# Side-chain changes in an antibody against the cation-independent mannose-6-phosphate receptor

The target was a domain of the bovine cation-independent mannose-6-phosphate receptor: LLCGVSDGKQRFDLSALARHSELEQNWEAVDGSQREAEKKHFFINICHRVLQTGQARGCPEDAAVCAVDKNGSKNLGRFISSPTREKGNIQLSYSDGDECGGGQKIITNITLMCKPGDLESAPVLTTSRADGCFYEFEWRTAAACVL

The starting binder was an antibody Fv: VH: QVQLVQSGAEVKKPGASVKVSCKAFGYTFTWYSMHWVRQAPGQGLEWVGWINPHKGGTRYAQKFQGRVTMTRDTSISTAYMELSRLRSDDTAVYYCAREPWYSYGFFDSWGQGTMVTVSS VL: DIQMTQSPSSVSASVGDRVTIACQASQNIRNYLNWYQQRPGKAPQLLIYAASSLQSGVPSRFSGSGSGTDFTLTINSLQPEDFATYYCQQSWYIPATFGGGTKLEIK

Co-folded model of the target and the binder:
Amino acid sequence: LLCGVSDGKQRFDLSALARHSELEQNWEAVDGSQREAEKKHFFINICHRVLQTGQARGCPEDAAVCAVDKNGSKNLGRFISSPTREKGNIQLSYSDGDECGGGQKIITNITLMCKPGDLESAPVLTTSRADGCFYEFEWRTAAACVL
Amino acid sequence: QVQLVQSGAEVKKPGASVKVSCKAFGYTFTWYSMHWVRQAPGQGLEWVGWINPHKGGTRYAQKFQGRVTMTRDTSISTAYMELSRLRSDDTAVYYCAREPWYSYGFFDSWGQGTMVTVSS
Amino acid sequence: DIQMTQSPSSVSASVGDRVTIACQASQNIRNYLNWYQQRPGKAPQLLIYAASSLQSGVPSRFSGSGSGTDFTLTINSLQPEDFATYYCQQSWYIPATFGGGTKLEIK
């Protein structure tokens, strides 16, 4: 598995976004469209499983994205595929998450978009499919810029 | 009113197993993790493990891995801890304790405790 | 596993005194430090969570402070019912771990 992608002319490396040490913190997002008691909190890592600390301490061990709500934690996908180029952006697809009905397993896509000079950004939830089987985040970051 | 009520004291011989129950009252059982914590006579508190009552997922402290099983029955709001291959140093009071699903990892309600005595 | 060191292991004090109990974590646990009171023969009861937040129903004479690795529990104007053992507990890491306890004796 690679934490980057090359299209033959341009190289991209997302490894600066990876969190490997329990001294670091997961990336976070919140579904702010819901009341406080119903809020879903997302813990995200790049090219690595979520760190099991703090509010994410109960996350499944192999989740690369983990959702936490009043019903517990869910594996929203594993890092088992390398990132790809998608229309000028980088897509990271995390798959083989928890079962979500009908024999399906949860998939999460992260679209990373180049934003020069911005290393302090965060991922933003853009899609939460009603059947609970698919999630999508967008992330504008300098880490997604060509090397 | 939140209450956790545990099963009664048990006396066991080395090599046996014990299963302790913890029945929850006064709250939505599946919205709180259930933890088990033990205390040997005159000693401090030791975390054994936890169960997510919604899906049944568990985590155990490494020293108990392979000997402990935590389960639950959501229809009667009851959590269980079974400890096998008992040794004399398993003699302790075993507590169940609940943790809110999104919290600073605190145990805001505890059962009354179940004394498990392992002696020959 | 994270080691939690409490001091003192016991303390003797009079009603009306101020008592301070210390707790040290072996690694940075942010503010994921909780305090419990355990009276003889009873289950522990939560006093303080997140280092300094007072649990509902706990008297205001109890307070907590600290972050990172060093934490304190303070009891102002000690009362007879405060005779108990006090435990700190970290919850940043799994497994949760407890301090060795501080036994408070009231004369």

The site consisted mostly of loops. At its centre, target R57 formed a salt bridge with VH E99. VH also covered the target's strand residues H41 and F43 and its loop at K70 and N71, while VL lay against target E22 and T53 to Q55.

Numbering is sequential along each chain, and binder residues are marked VH or VL. All structures and effects on binding here are a prediction model's educated guesses, and none was measured. Each variant was built on the best design up to that point, called the template.

## VH W101R and VL A96W

The first variant changed W to R at position 101 of VH and A to W at position 96 of VL. The CDR-H3 tryptophan had rested against target H41, V68, D69 and K70, while the CDR-L3 alanine had no steady contact.

Computed binding fell sharply, and the changes were dropped. The antibody could not be placed reliably, so no contacts showed which change was responsible.

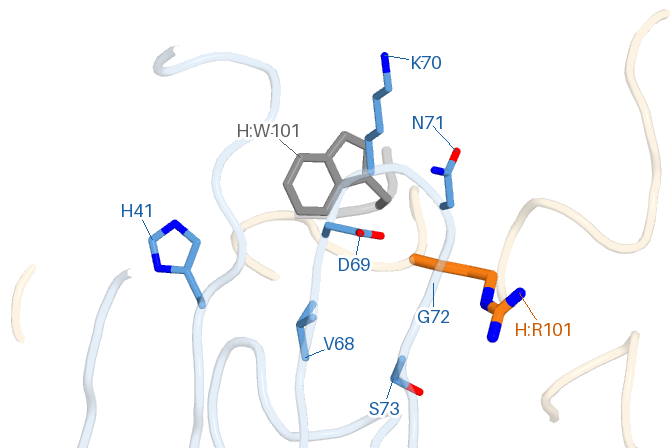
VH W101R near target H41 and V68 to S73, with the old side chain gray, the new one orange and target residues blue. Each close-up shows one of several predicted models, with close polar atoms joined by dashes; a bond that most other predictions lack is treated as absent in the text.

## VH W101V

The same tryptophan, spanning target H41 and V68 to K70, was changed alone: W to V at position 101 of VH.

Predicted binding stayed about level, and the template was kept. Valine retained only target K70, but VH Y102 gained contacts with target H41 and V68, perhaps making up for the missing ring.

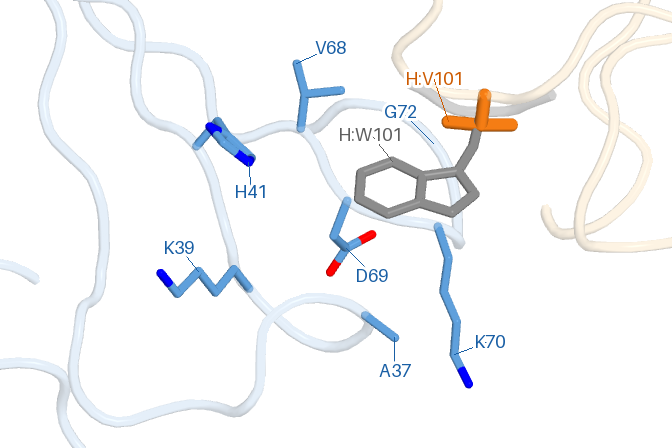
VH W101V beside target H41, V68, D69 and K70.

## VH S103Y and VL A96W

S to Y at position 103 of VH was paired with A to W at position 96 of VL. The serine had made backbone hydrogen bonds to target Q55 and R57, and the alanine had no regular partner.

By the model, this variant was far less likely to bind, and it was discarded without a dependable pose. Crowding near target R57 was plausible, though neither change was tested alone.

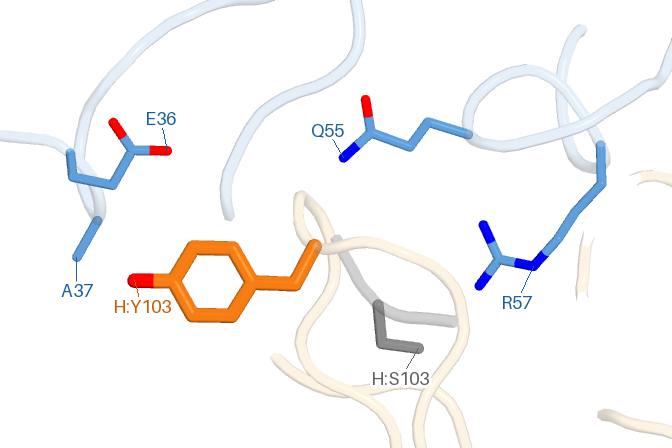
VH S103Y with target E36, A37, Q55 and R57.

## VH W31D and VL A96Y

Next came W to D at position 31 of VH and A to Y at position 96 of VL. The CDR-H1 tryptophan had leaned on target K70, while the alanine made no lasting contact.

The pair was predicted to bind better and became the template. VL Y96 lay against target R57 and hydrogen-bonded to it, whereas VH D31 only grazed target K70. The tyrosine may have filled a gap with a slimmer, more polar side chain than tryptophan, and aspartate may have suited the lysine's charge, but their shares could not be separated.

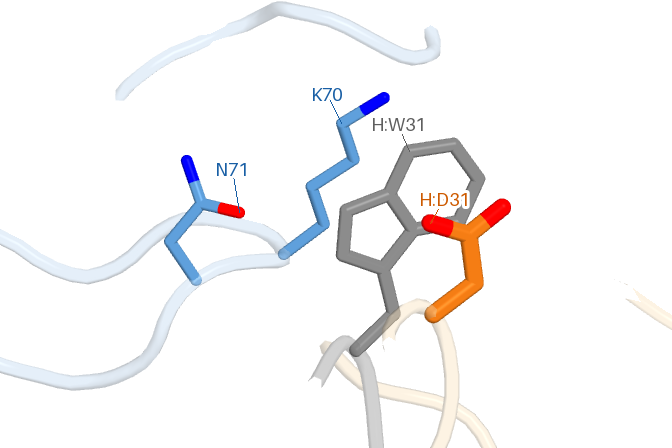
VH W31D near target K70 and N71.

## VH D31W and VL Y32K

This variant combined D to W at position 31 of VH with Y to K at position 32 of VL. The aspartate had brushed target K70, and the CDR-L1 tyrosine had covered target G54 and hydrogen-bonded to Q55.

The changes were predicted to destabilize the complex greatly and were not kept. No trustworthy pose emerged. Since the starting design had tolerated VH W31, suspicion fell mainly on replacing the tyrosine.

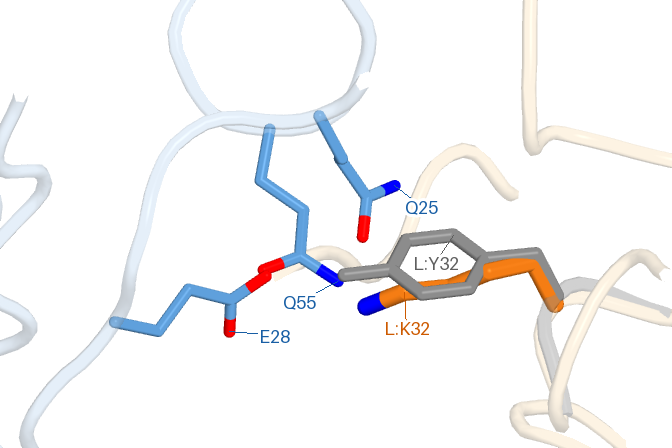
VL Y32K with target Q25, E28 and Q55, the old binder laid onto the new pose.

## VH D31W and VH E99I

In VH, D to W at position 31 accompanied E to I at position 99. The aspartate had scarcely reached target K70, while the CDR-H3 glutamate had paired with target R57.

Computed binding dropped steeply, leaving the pose uncertain and the template unchanged. Isoleucine cannot balance an arginine's charge, so the lost salt bridge was the likelier cause.

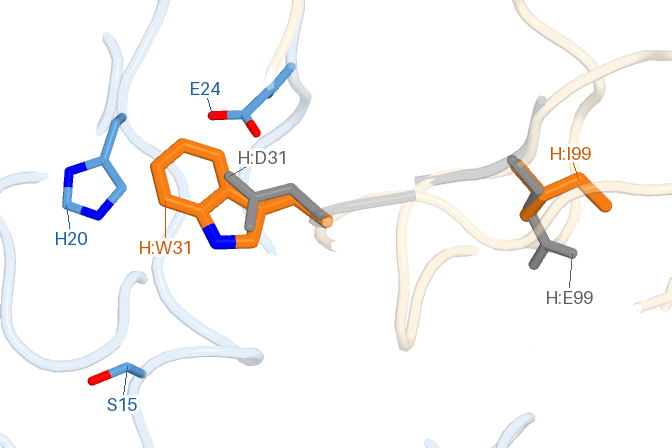
VH D31W and E99I with target S15, H20 and E24, the old binder overlaid on the new pose.

## VH H54Q

H to Q at position 54 of VH replaced a CDR-H2 histidine that sat against target N71.

The variant was predicted to bind worse and was set aside. Glutamine hydrogen-bonded to target N71, but packing was lost between VH W50 and target G58, VL Y93 and target T53, and VL Y96 and target R57. A bond at the edge apparently did not repay a looser centre.

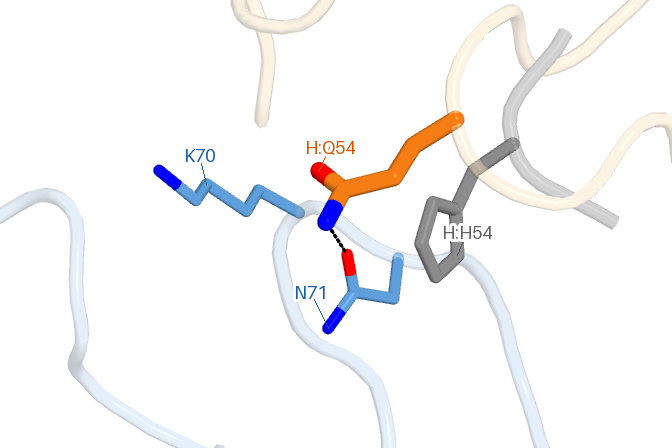
VH H54Q beside target K70 and N71.

## VH Y102R

Y to R at position 102 of VH altered a CDR-H3 residue that touched target H41.

Computed binding went down, so the tyrosine stayed. Arginine still reached target H41, but hydrogen bonds disappeared elsewhere, including that from the VL S91 backbone to target R57. An aromatic ring probably suited this partly nonpolar patch better than a flexible, charged chain.

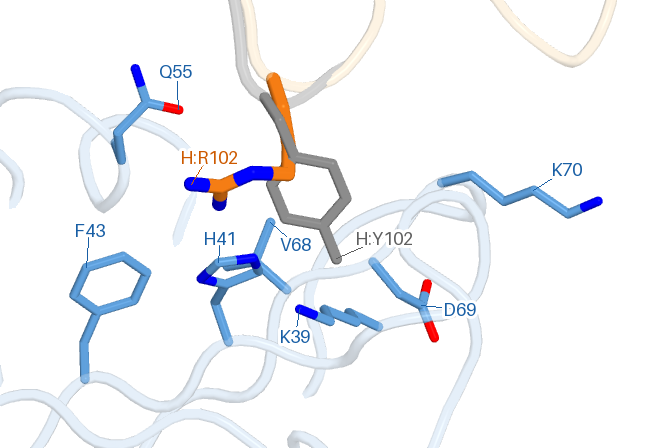
VH Y102R among target H41, F43, Q55 and V68.

## VL N28Y

N to Y at position 28 of VL replaced a CDR-L1 asparagine that only skimmed target L23.

This change was predicted to stabilize the complex and was carried forward. The tyrosine settled against target E22 and L23, with a backbone hydrogen bond to E22. Its larger ring likely buried surface that asparagine had left exposed.

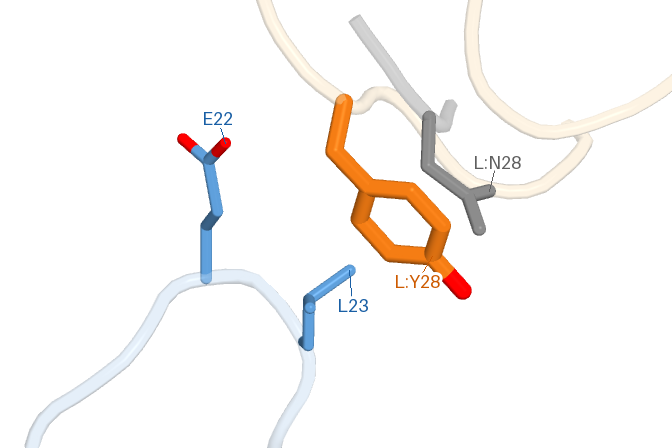
VL N28Y with target E22 and L23.

## VH H54Q and VL Y93H

Here H to Q at position 54 of VH came with Y to H at position 93 of VL. The histidine had touched and hydrogen-bonded to target N71, and the CDR-L3 tyrosine had lain against target Q52 and T53.

Predicted binding hardly moved, and the template stood. VH Q54 contacted target K70 and N71, while VL H93 kept target T53 and hydrogen-bonded to the Q52 backbone. Contacts lost by VH R59 may have cancelled these gains.

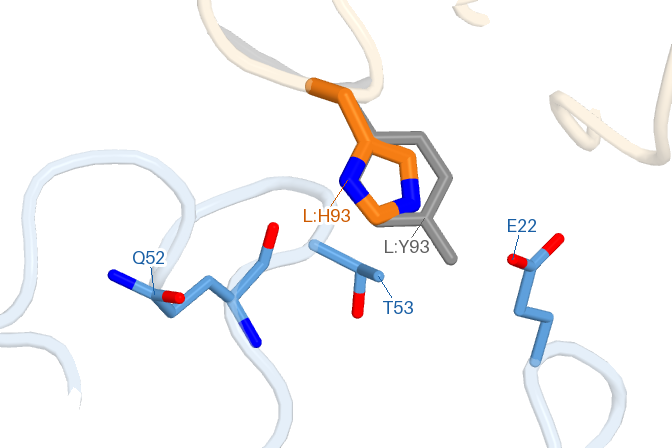
VL Y93H near target E22, Q52 and T53.

## VH W101I and VL W92Y

Two tryptophans were exchanged: W to I at position 101 of VH and W to Y at position 92 of VL. The former had spanned target H41 and V68 to K70. The latter had covered target T53 and G54, bonding backbone to backbone with G54.

By the model, the variant was about as likely to bind, and it was not adopted. VH I101 kept only target K70, while VL Y92 preserved the old contacts and added a hydrogen bond to the target E22 backbone. Both positions seemed to accept smaller, largely hydrophobic substitutes.

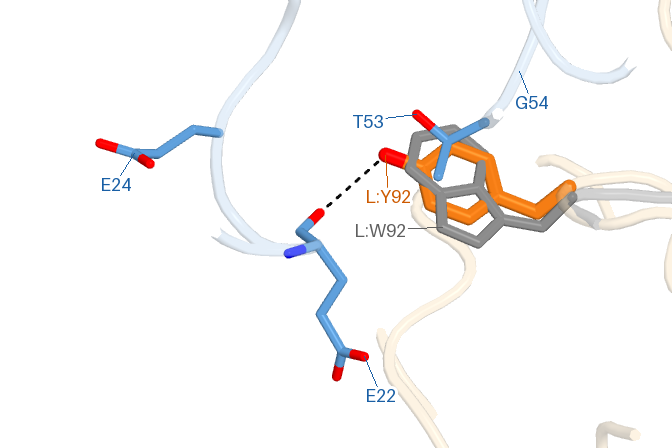
VL W92Y with target E22, E24, T53 and G54.

## VH H54S and VH Y102T

In VH, H to S at position 54 was joined by Y to T at position 102. The histidine had engaged target N71, and in this template the tyrosine nestled among target H41, F43, Q55 and V68.

The variant was predicted to bind far worse and was abandoned, its placement unresolved. Threonine was probably too short to fill the tyrosine's space, although the serine may also have contributed.

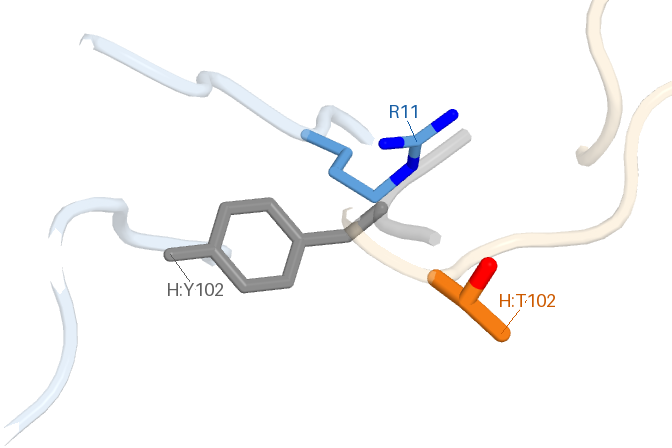
VH Y102T with target R11, the old binder superimposed on the new pose.

## VH H54N and VL Y93K

H to N at position 54 of VH was combined with Y to K at position 93 of VL. The histidine had bonded to target N71, and the tyrosine had touched target Q52 and T53.

Computed binding went up, and both changes entered the template. VH N54 lay against target K70 and N71 and hydrogen-bonded to the K70 backbone. VL K93 kept target T53 and formed a salt bridge with target E22. The short amide, the charge pairing or both could have explained the gain.

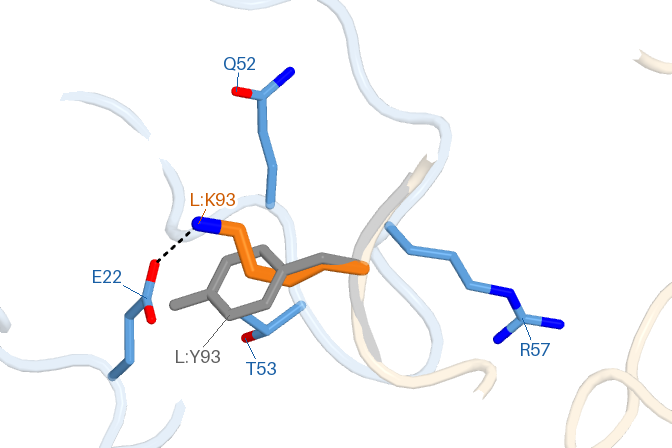
VL Y93K among target E22, Q52, T53 and R57.

## VH W101D

W to D at position 101 of VH replaced the ring lying over target H41, V68, D69 and K70.

This was predicted to destabilize the complex severely, so tryptophan remained. Aspartate found no steady partner, and VH N52 and N54 lost their hydrogen bonds to the target K70 backbone. Because valine had been tolerated in an earlier template, charge seemed a likelier problem than size, especially near target D69.

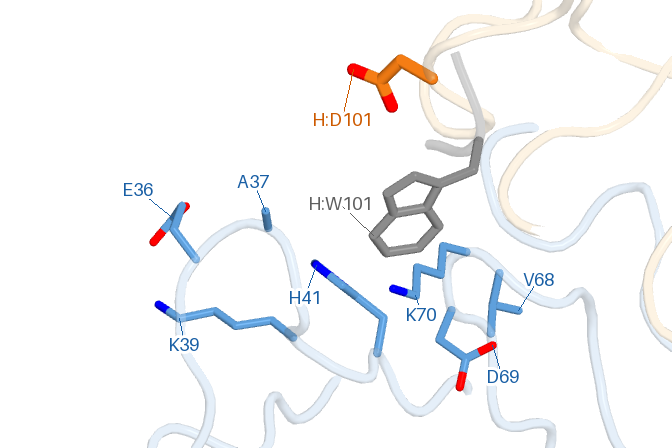
VH W101D near target H41, V68, D69 and K70.

## VH S33Y

S to Y at position 33 of VH enlarged a CDR-H1 residue with no consistent target contact.

The variant was slightly more likely to bind, by the model, and was kept. The tyrosine only just reached target G72, and VH W101 lost contact with target V68, so the contacts did not explain the small gain.

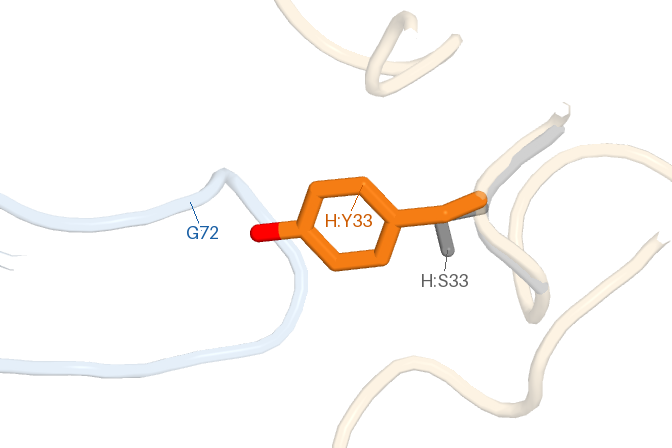
VH S33Y beside target G72.

## The resulting design

The best design overall was: VH: QVQLVQSGAEVKKPGASVKVSCKAFGYTFTDYYMHWVRQAPGQGLEWVGWINPNKGGTRYAQKFQGRVTMTRDTSISTAYMELSRLRSDDTAVYYCAREPWYSYGFFDSWGQGTMVTVSS VL: DIQMTQSPSSVSASVGDRVTIACQASQYIRNYLNWYQQRPGKAPQLLIYAASSLQSGVPSRFSGSGSGTDFTLTINSLQPEDFATYYCQQSWKIPYTFGGGTKLEIK

It carried VH W31D, S33Y and H54N with VL N28Y, Y93K and A96Y. It was predicted to bind far better than the start, and its interface was modelled with confidence. VH D31 formed a salt bridge with target K70 in this structure, whereas the bridge from VL K93 to target E22 did not persist.

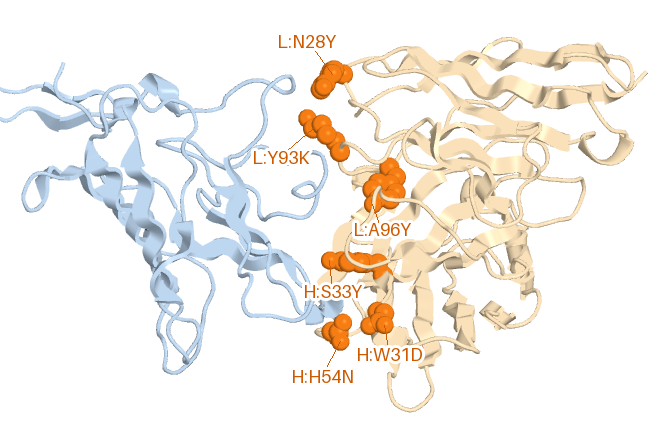
The final complex, with the target pale blue, the binder pale orange and side chains that differ from the start as orange spheres.

## What this target wanted from a binder

The predictions favored surrounding target R57 with an acid at VH 99, a tyrosine at VL 96, a hydrophobic side chain at VL 94, and backbone hydrogen bonds from VH S103 and VL S91. They also favored aromatic rings on either side: VH Y102 against target H41 and F43, VL Y32 at target G54 and Q55, and tryptophan or tyrosine at VL 92. VH 101 appeared to need hydrophobic character more than bulk.

At the rim, they favored tyrosine at VL 28 over target L23. Aspartate at VH 31, asparagine at VH 54 and lysine at VL 93 also fitted, though, like VL Y96, each arrived as part of a pair.

The predictions argued against aspartate at VH 101, arginine at VH 102 and glutamine alone at VH 54. With less certain blame, they also disfavored arginine at VH 101, tryptophan at VL 96, tyrosine at VH 103, and giving up the acid at VH 99 or the rings at VH 102 and VL 32.